# Substitutions in a nanobody designed against a DUF4258 domain-containing protein

The target is a DUF4258 domain-containing protein.

Target sequence: MRFNYGPHALENLVERRLDRAWIERTVIDPDSTELDPNHPQRVRAYRVVPERDGRVLRVVYVPENGGCRIVTAFLDRGRRSRT

Starting nanobody, numbered sequentially along the chain: EVQLVESGGGLVQPGGSLRLSCAASGFSFSDPLYIHWVRRAPGKGEELVARINLFFGKTYYADSVKGRFTISADISKNTAYLQMNSLRVEDTAVYYCARTPWARFDRNSLDYFDHWGQGTLVTVSS

The two are predicted to dock like this:
Amino acid sequence: MRFNYGPHALENLVERRLDRAWIERTVIDPDSTELDPNHPQRVRAYRVVPERDGRVLRVVYVPENGGCRIVTAFLDRGRRSRT
Amino acid sequence: EVQLVESGGGLVQPGGSLRLSCAASGFSFSDPLYIHWVRRAPGKGEELVARINLFFGKTYYADSVKGRFTISADISKNTAYLQMNSLRVEDTAVYYCARTPWARFDRNSLDYFDHWGQGTLVTVSS
């Protein structure tokens, strides 16, 4: 599986102190997903990040042949992990 | 007209094996979808048995079947499988194949299954 990070996603990693491992596991094994209504080729994937107090990471990606392109990633303010 | 058709159920002794098939039509397994196996034992509710993400190949199993059952898919045949080994009497149930769209998934919910098969009966008995 190949993960291609776009320039905005790379900025997100640095600015938001995100680990690639968190992003990649969120894409491969999400807690939930939804379609991006403004860009129907993009998937929003969500997964709790135990390393960040159980906050939920949102990763927006586009499936590609042989992998995916990461568009954005950030901790979603409107979501918290469920017990 | 999406259809899922299960087959391969039957009567088997404890400790035996069966392989269930789920043949899909009206959509392609090359699409990013989830395929699930769900079972319903007599007088009981639905239990998620196994799930496969058709795009990434990630699998999930219920604790009750982990190590004994294997879910797989053959994209070229548009078919999913459930290999059931070391069968027990408590595995007796109607087994259903079900589908979830790729962008409408929730790991903790059975509410997003948009299509179900008719089921195939597995009976484990001496």

All structures and binding outcomes described here are computed predictions, not measurements.

## Round 1: D106N

D106N, in the binder's CDR3, is predicted to be tolerated, with no clear gain. Aspartate and asparagine both rest against target S32, which suggests that this contact does not need a negative charge. The starting design remains the running best.

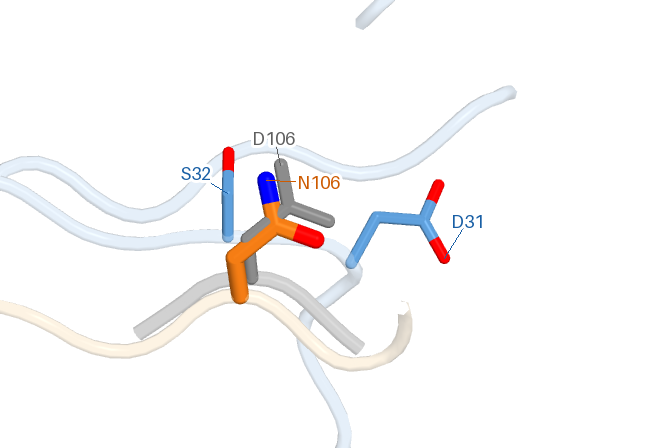
D106N beside target D31 and S32, with the old side chain in gray, the new one in orange and target residues in blue. Throughout, dashed lines are the polar contacts of just the one model drawn; only those that persist from model to model count as bonds in the text.

## Round 2: K58I

K58I, in CDR2, performs about the same in silico and is not kept. Lysine touches target I28 and D29, whereas isoleucine meets only I28, and binder F56 picks up target C68. The positive charge at position 58 appears dispensable.

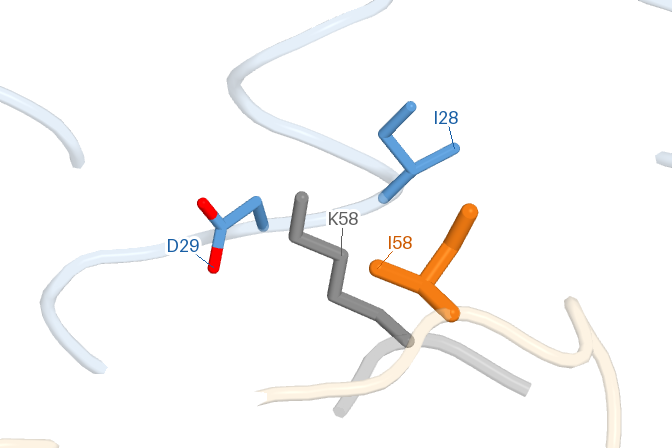
K58I beside target I28 and D29.

## Round 3: A103G

A103G, in CDR3, is predicted to be advantageous and joins the running best. Glycine gives up alanine's packing against target L35 but keeps the backbone hydrogen bond to it. Binder F55 gains target M1, while binder W102 and R104 lose hydrogen bonds to target T33. These contacts do not explain the gain; glycine may let the loop settle more easily along the target's strand.

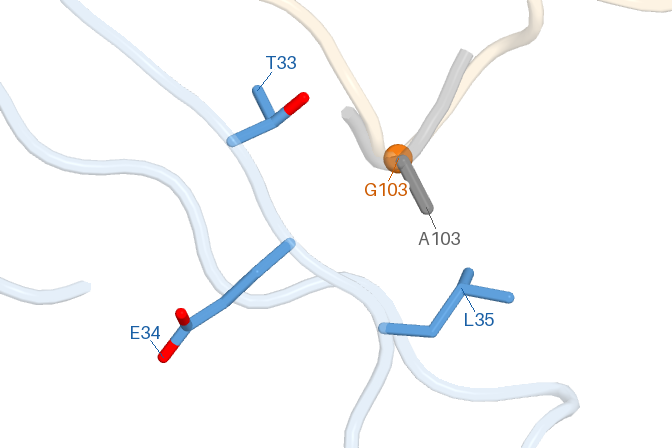
A103G alongside target T33, E34 and L35.

## Round 4: F56V

With F56V in CDR2, the design underperforms in silico, so phenylalanine stays. Its ring spans target M1, V27, I28 and Y61, while valine reaches only M1 and I28. Valine is also hydrophobic, but it seems too short to cover this patch.

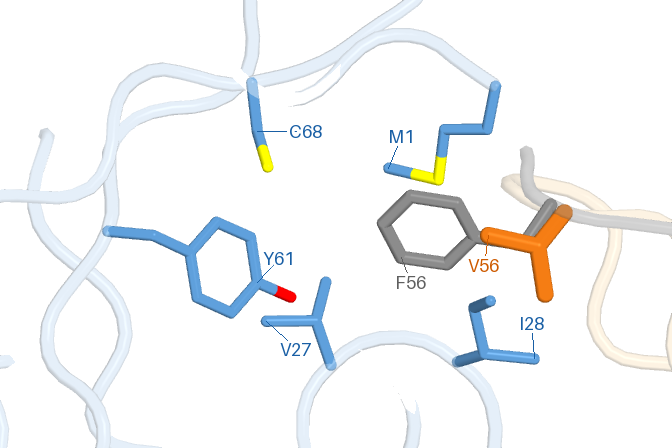
F56V among target M1, V27, I28, Y61 and C68.

## Round 5: R104G+D106E

R104G+D106E leaves the binder about as likely to bind, by the model, and is not carried forward. Binder residue 104 only grazes target T33, whether arginine or glycine. In the running best, D106 now forms a salt bridge with target R82, and glutamate preserves it. The pair probably changes little because the deleted side chain does little and the negative charge survives.

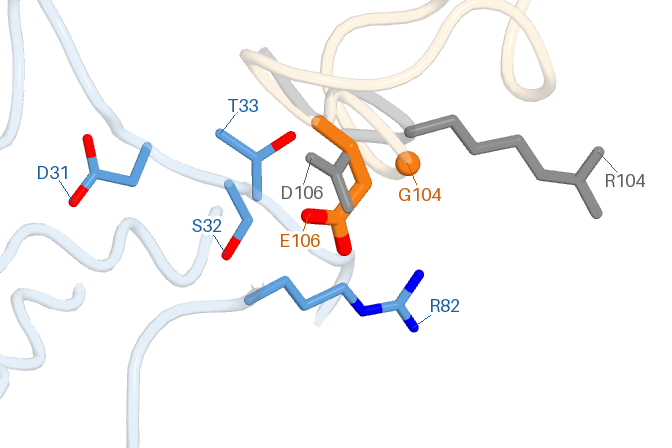
R104G+D106E near target D31, S32, T33 and R82.

## Round 6: F105L+D106N

F105L+D106N is predicted to be severely damaging and is dropped. Binder F105 normally lies over target P30, D31 and S32 while its backbone bonds to T33. The variant cannot be placed reliably, so its contacts are unknown. Round 1 makes loss of the ring the likelier cause, although D106N now also removes the salt bridge to target R82.

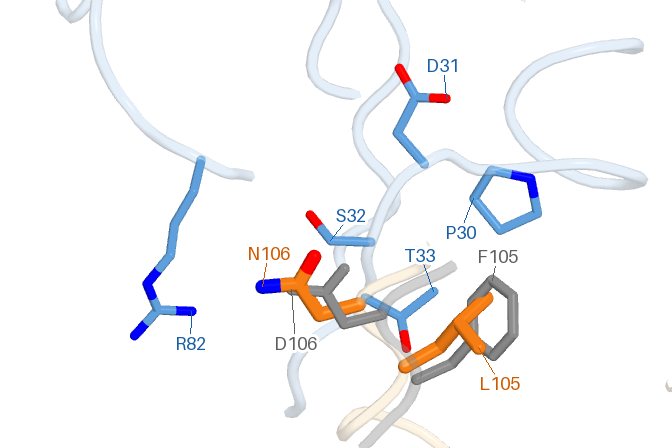
F105L+D106N with target P30, D31, S32, T33 and R82.

## Round 7: F55I+D106Y

F55I+D106Y outperforms the running best in silico, and both substitutions are carried forward with A103G. Tyrosine trades the salt bridge for a hydrogen bond to target R82 and packing against S32 and R82. Binder residue 55 exchanges target M1, P63 and G67 for G66.

Elsewhere, binder P32 meets target P63, binder N53 bonds to the backbone of target I28, and binder F56 swaps target Y61 for F3. Tyrosine's broad surface may help, but neither substitution is tested alone.

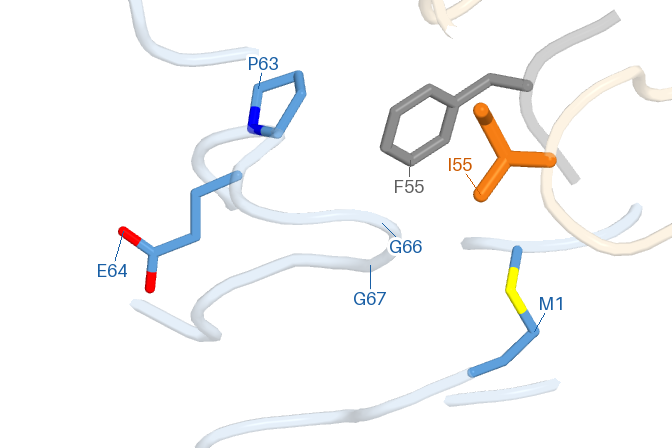
F55I near target M1, P63, G66 and G67.

## Round 8: I55M+Y106S

The I55M+Y106S variant is predicted to bind far more weakly and is set aside. Methionine touches target P63 in place of G66. Serine only brushes target D31 and S32, losing tyrosine's packing and its hydrogen bond to target R82. That loss is a plausible cause, though methionine may contribute.

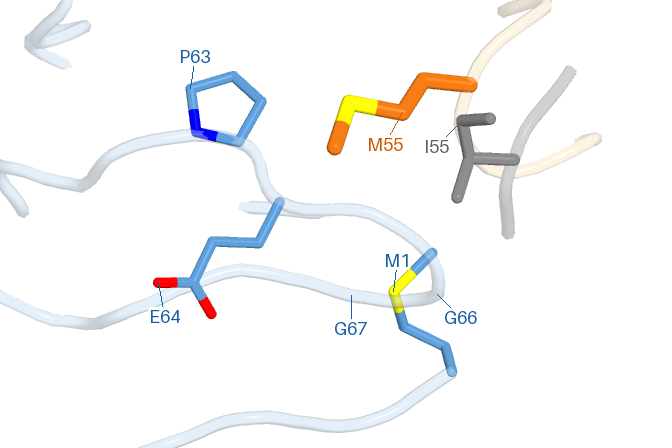
I55M near target M1, P63, G66 and G67.

## Round 9: G103M+R107E

G103M+R107E makes binding much less likely, by the model, and the running best stands. Binder R107 forms salt bridges with target D29 and D31 and hydrogen bonds to the backbone of D29 and P30. The variant has no dependable placement. Glutamate would presumably repel those aspartates, while methionine could crowd the backbone pairing with target L35.

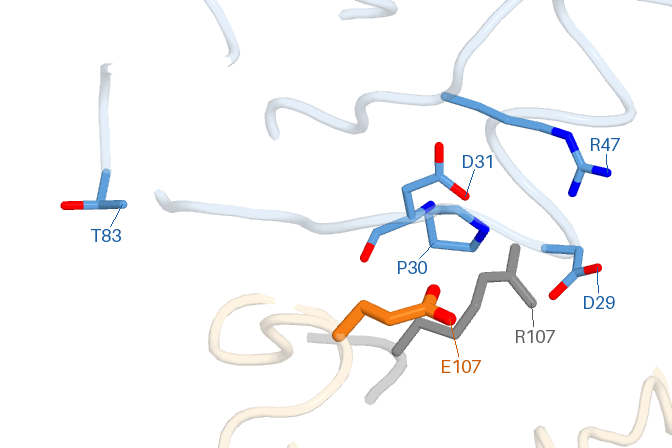
R107E with target D29, P30, D31, R47 and T83.

## Round 10: F56M+Y106F

F56M+Y106F underperforms by a wide margin in silico and is not kept. Methionine holds target V27 and I28 and gains M1, but loses F3 and G67. Phenylalanine at 106 still lies against target S32 and R82, yet lacks the hydroxyl to hydrogen-bond with R82. Both substitutions look conservative, and their separate costs cannot be read from this pair.

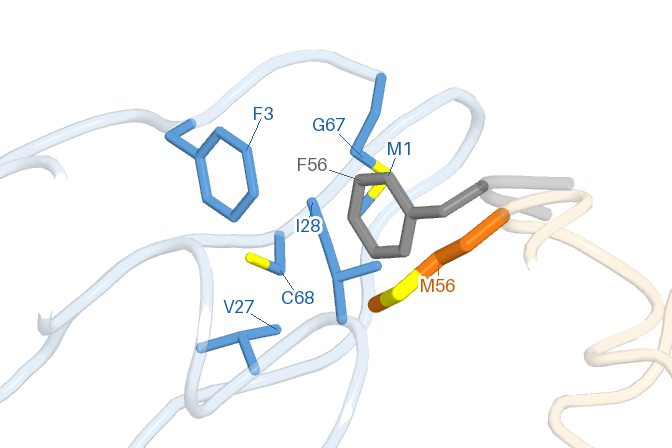
F56M among target M1, F3, V27, I28 and G67.

## Round 11: F56V+G103I

F56V+G103I is predicted to be highly damaging, leaving the running best unchanged. No trustworthy complex emerges. Valine removes the ring that covers target V27 and I28, already a cost in round 4. The larger drop here suggests that branched isoleucine also fits poorly where glycine pairs with target L35.

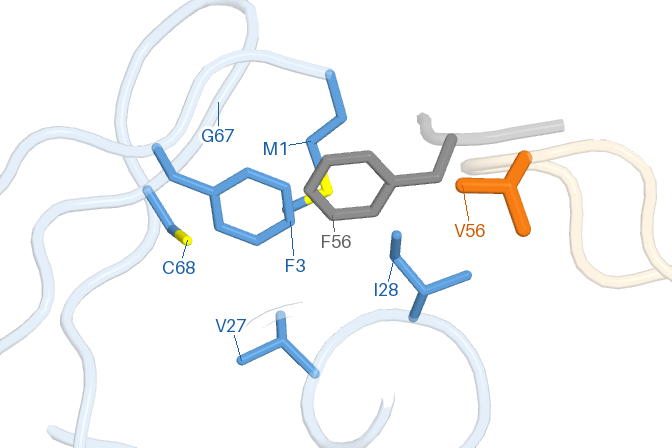
F56V with target F3, V27, I28 and G67.

## Round 12: F56V+R104Y

With F56V+R104Y, the design is far less likely to bind, by the model, and is discarded. Its position on the target is too uncertain to read contacts. Valine again removes the ring from the hydrophobic patch. Binder R104 bonds to target T33 through its backbone, which tyrosine could also do, so any added cost at 104 is unexplained.

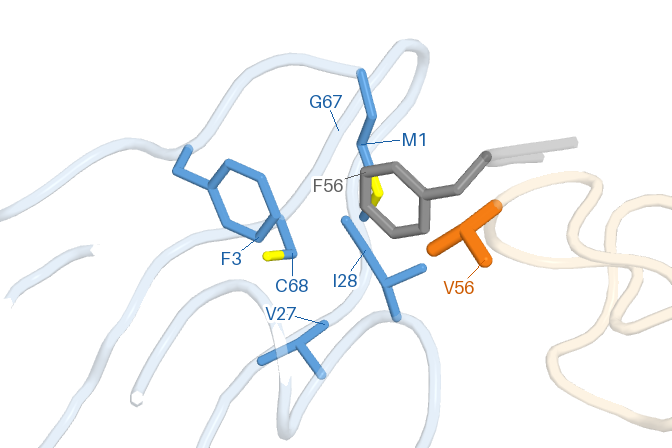
F56V shown against target M1, F3, V27, I28 and C68.

## Round 13: F105Y

The F105Y variant is predicted to bind more weakly, so F105 stays. Tyrosine keeps the contacts with target P30, D31 and T33 and adds S32. Other contacts shift both ways: binder W102, for example, gains target L35 and P40 but loses its hydrogen bond to T33. The local contacts do not explain the decline, a reminder that touching more of the target need not help.

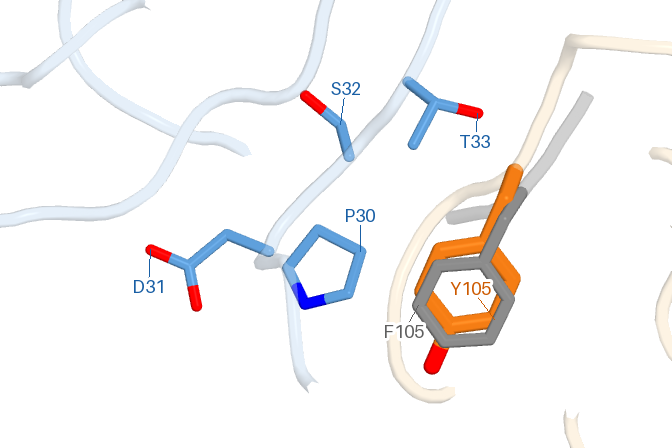
F105Y over target P30, D31, S32 and T33.

## Round 14: Y34V+W102L

Y34V+W102L underperforms in silico and is not adopted. Binder Y34, in CDR1, skims target V27, I28 and P30, whereas valine makes no consistent contact. Leucine at 102 keeps the backbone bond to target T33 but loses tryptophan's packing against Y61 and P63. Binder N53 also loses its bond to target I28. Either smaller side chain could be responsible.

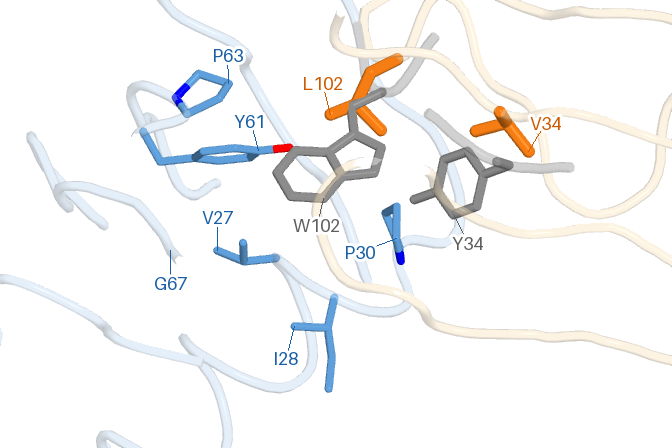
Y34V+W102L near target V27, I28, P30, Y61 and P63.

## Round 15: I55V+R104L

I55V+R104L is predicted to be strongly damaging, and neither substitution is kept. Valine loses isoleucine's contact with target G66, and leucine only grazes target T33, without the backbone hydrogen bond. Binder P32, N53 and F56 lose target P63, I28 and F3, respectively. Losses across all three CDRs suggest that the binder sits differently.

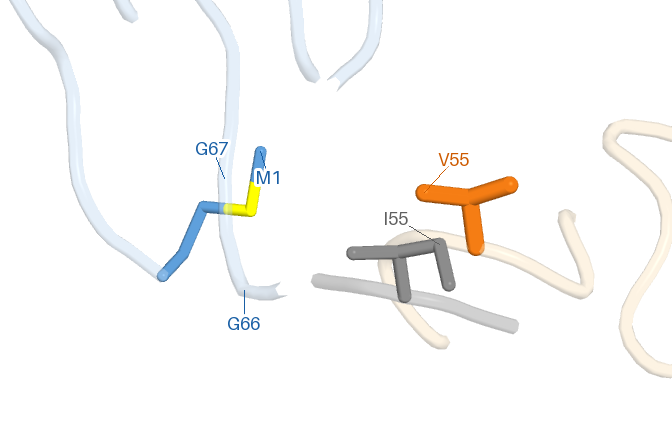
I55V beside target M1, G66 and G67.

## Round 16: N53E+R107T

Much weaker binding is predicted for N53E+R107T, so the running best holds. The model finds no convincing arrangement for the variant. Threonine cannot replace arginine's salt bridges to target D29 and D31, and a charged glutamate side chain cannot donate a hydrogen bond to the backbone of target I28 as asparagine can. Both losses may matter.

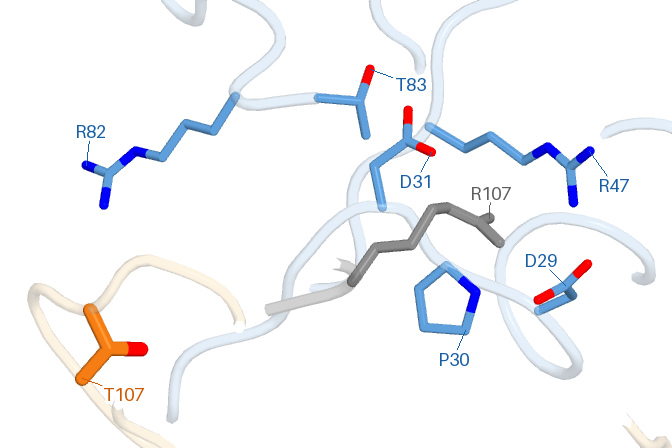
R107T, with the variant laid onto the earlier design's pose, near target D29, P30, D31 and R47.

## Round 17: Y34H+G103L

Y34H+G103L heavily underperforms in silico and is dropped. Its modelled complex is too uncertain to interpret. Binder Y34 has only glancing contacts in the running best, while binder G103 pairs with the backbone of target L35. Bulk at 103 is a reasonable suspect, in line with rounds 9 and 11, although a second substitution is present each time.

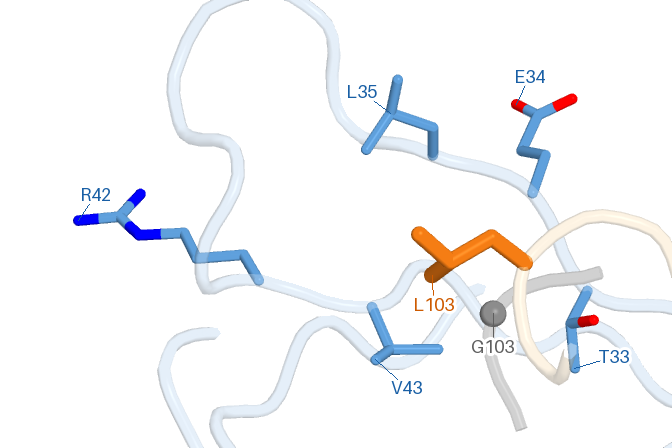
G103L with target T33, E34, L35, R42 and V43.

## Round 18: I55F+W102I

The I55F+W102I variant is predicted to bind more tightly and becomes the running best. The restored phenylalanine at 55 meets target P63 and G67 in place of G66. Isoleucine at 102 keeps the backbone bond to target T33 but gives up Y61 and P63. Binder F56 exchanges target F3 and G67 for Y61 and C68, and binder N53 loses its bond to target I28.

The CDR2 rings may be taking over surface that tryptophan vacates, but the gain cannot be assigned to either substitution.

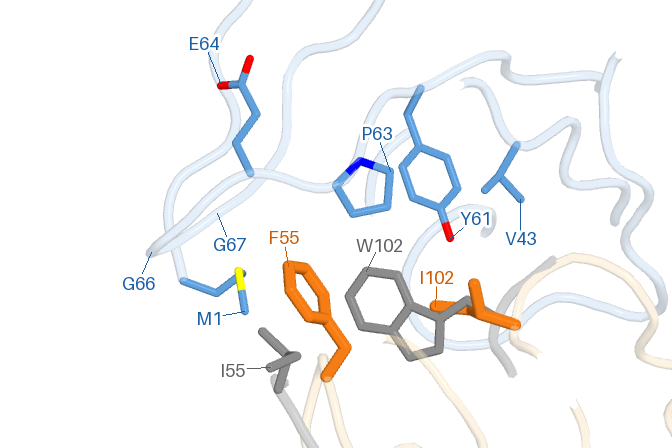
I55F+W102I among target V43, Y61, P63, G66 and G67.

## The overall best design

The round 18 design is the overall best and far outperforms the start in silico. It carries W102I+A103G+D106Y, with position 55 back at its starting phenylalanine.

Final sequence: EVQLVESGGGLVQPGGSLRLSCAASGFSFSDPLYIHWVRRAPGKGEELVARINLFFGKTYYADSVKGRFTISADISKNTAYLQMNSLRVEDTAVYYCARTPIGRFYRNSLDYFDHWGQGTLVTVSS

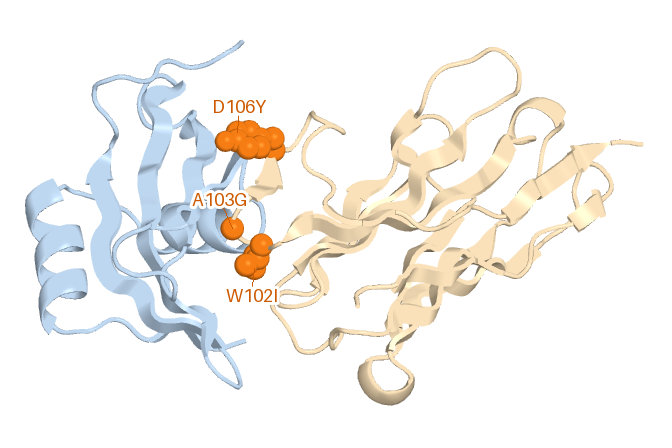
The final complex, with the target in pale blue, the binder in pale orange and side chains that differ from the start as orange spheres.

## What this target wants from a binder

The predictions favor a CDR3 whose backbone, from positions 102 to 105, hydrogen-bonds along the target strand from T33 to L35. Glycine is preferred at binder position 103, and phenylalanine at 105 covers target P30, D31 and T33. Arginine at 107 complements target D29 and D31, though its replacements appear only in pairs. Tyrosine at 106, against target S32, accompanies an improvement without being isolated as its cause.

In CDR2, the predictions favor phenylalanine at 56, spread over target M1, V27, I28, Y61 and C68. Phenylalanine at 55 does well together with isoleucine at 102. The binder's positive charges at 58 and 104 seem optional, although pairs placing leucine or tyrosine at 104 fare very poorly.

The model argues against shrinking binder F56 or adding a hydroxyl to binder F105. Paired substitutions also warn, with less certainty about the cause, against bulk at 103, loss of the ring at 105 and loss of arginine at 107.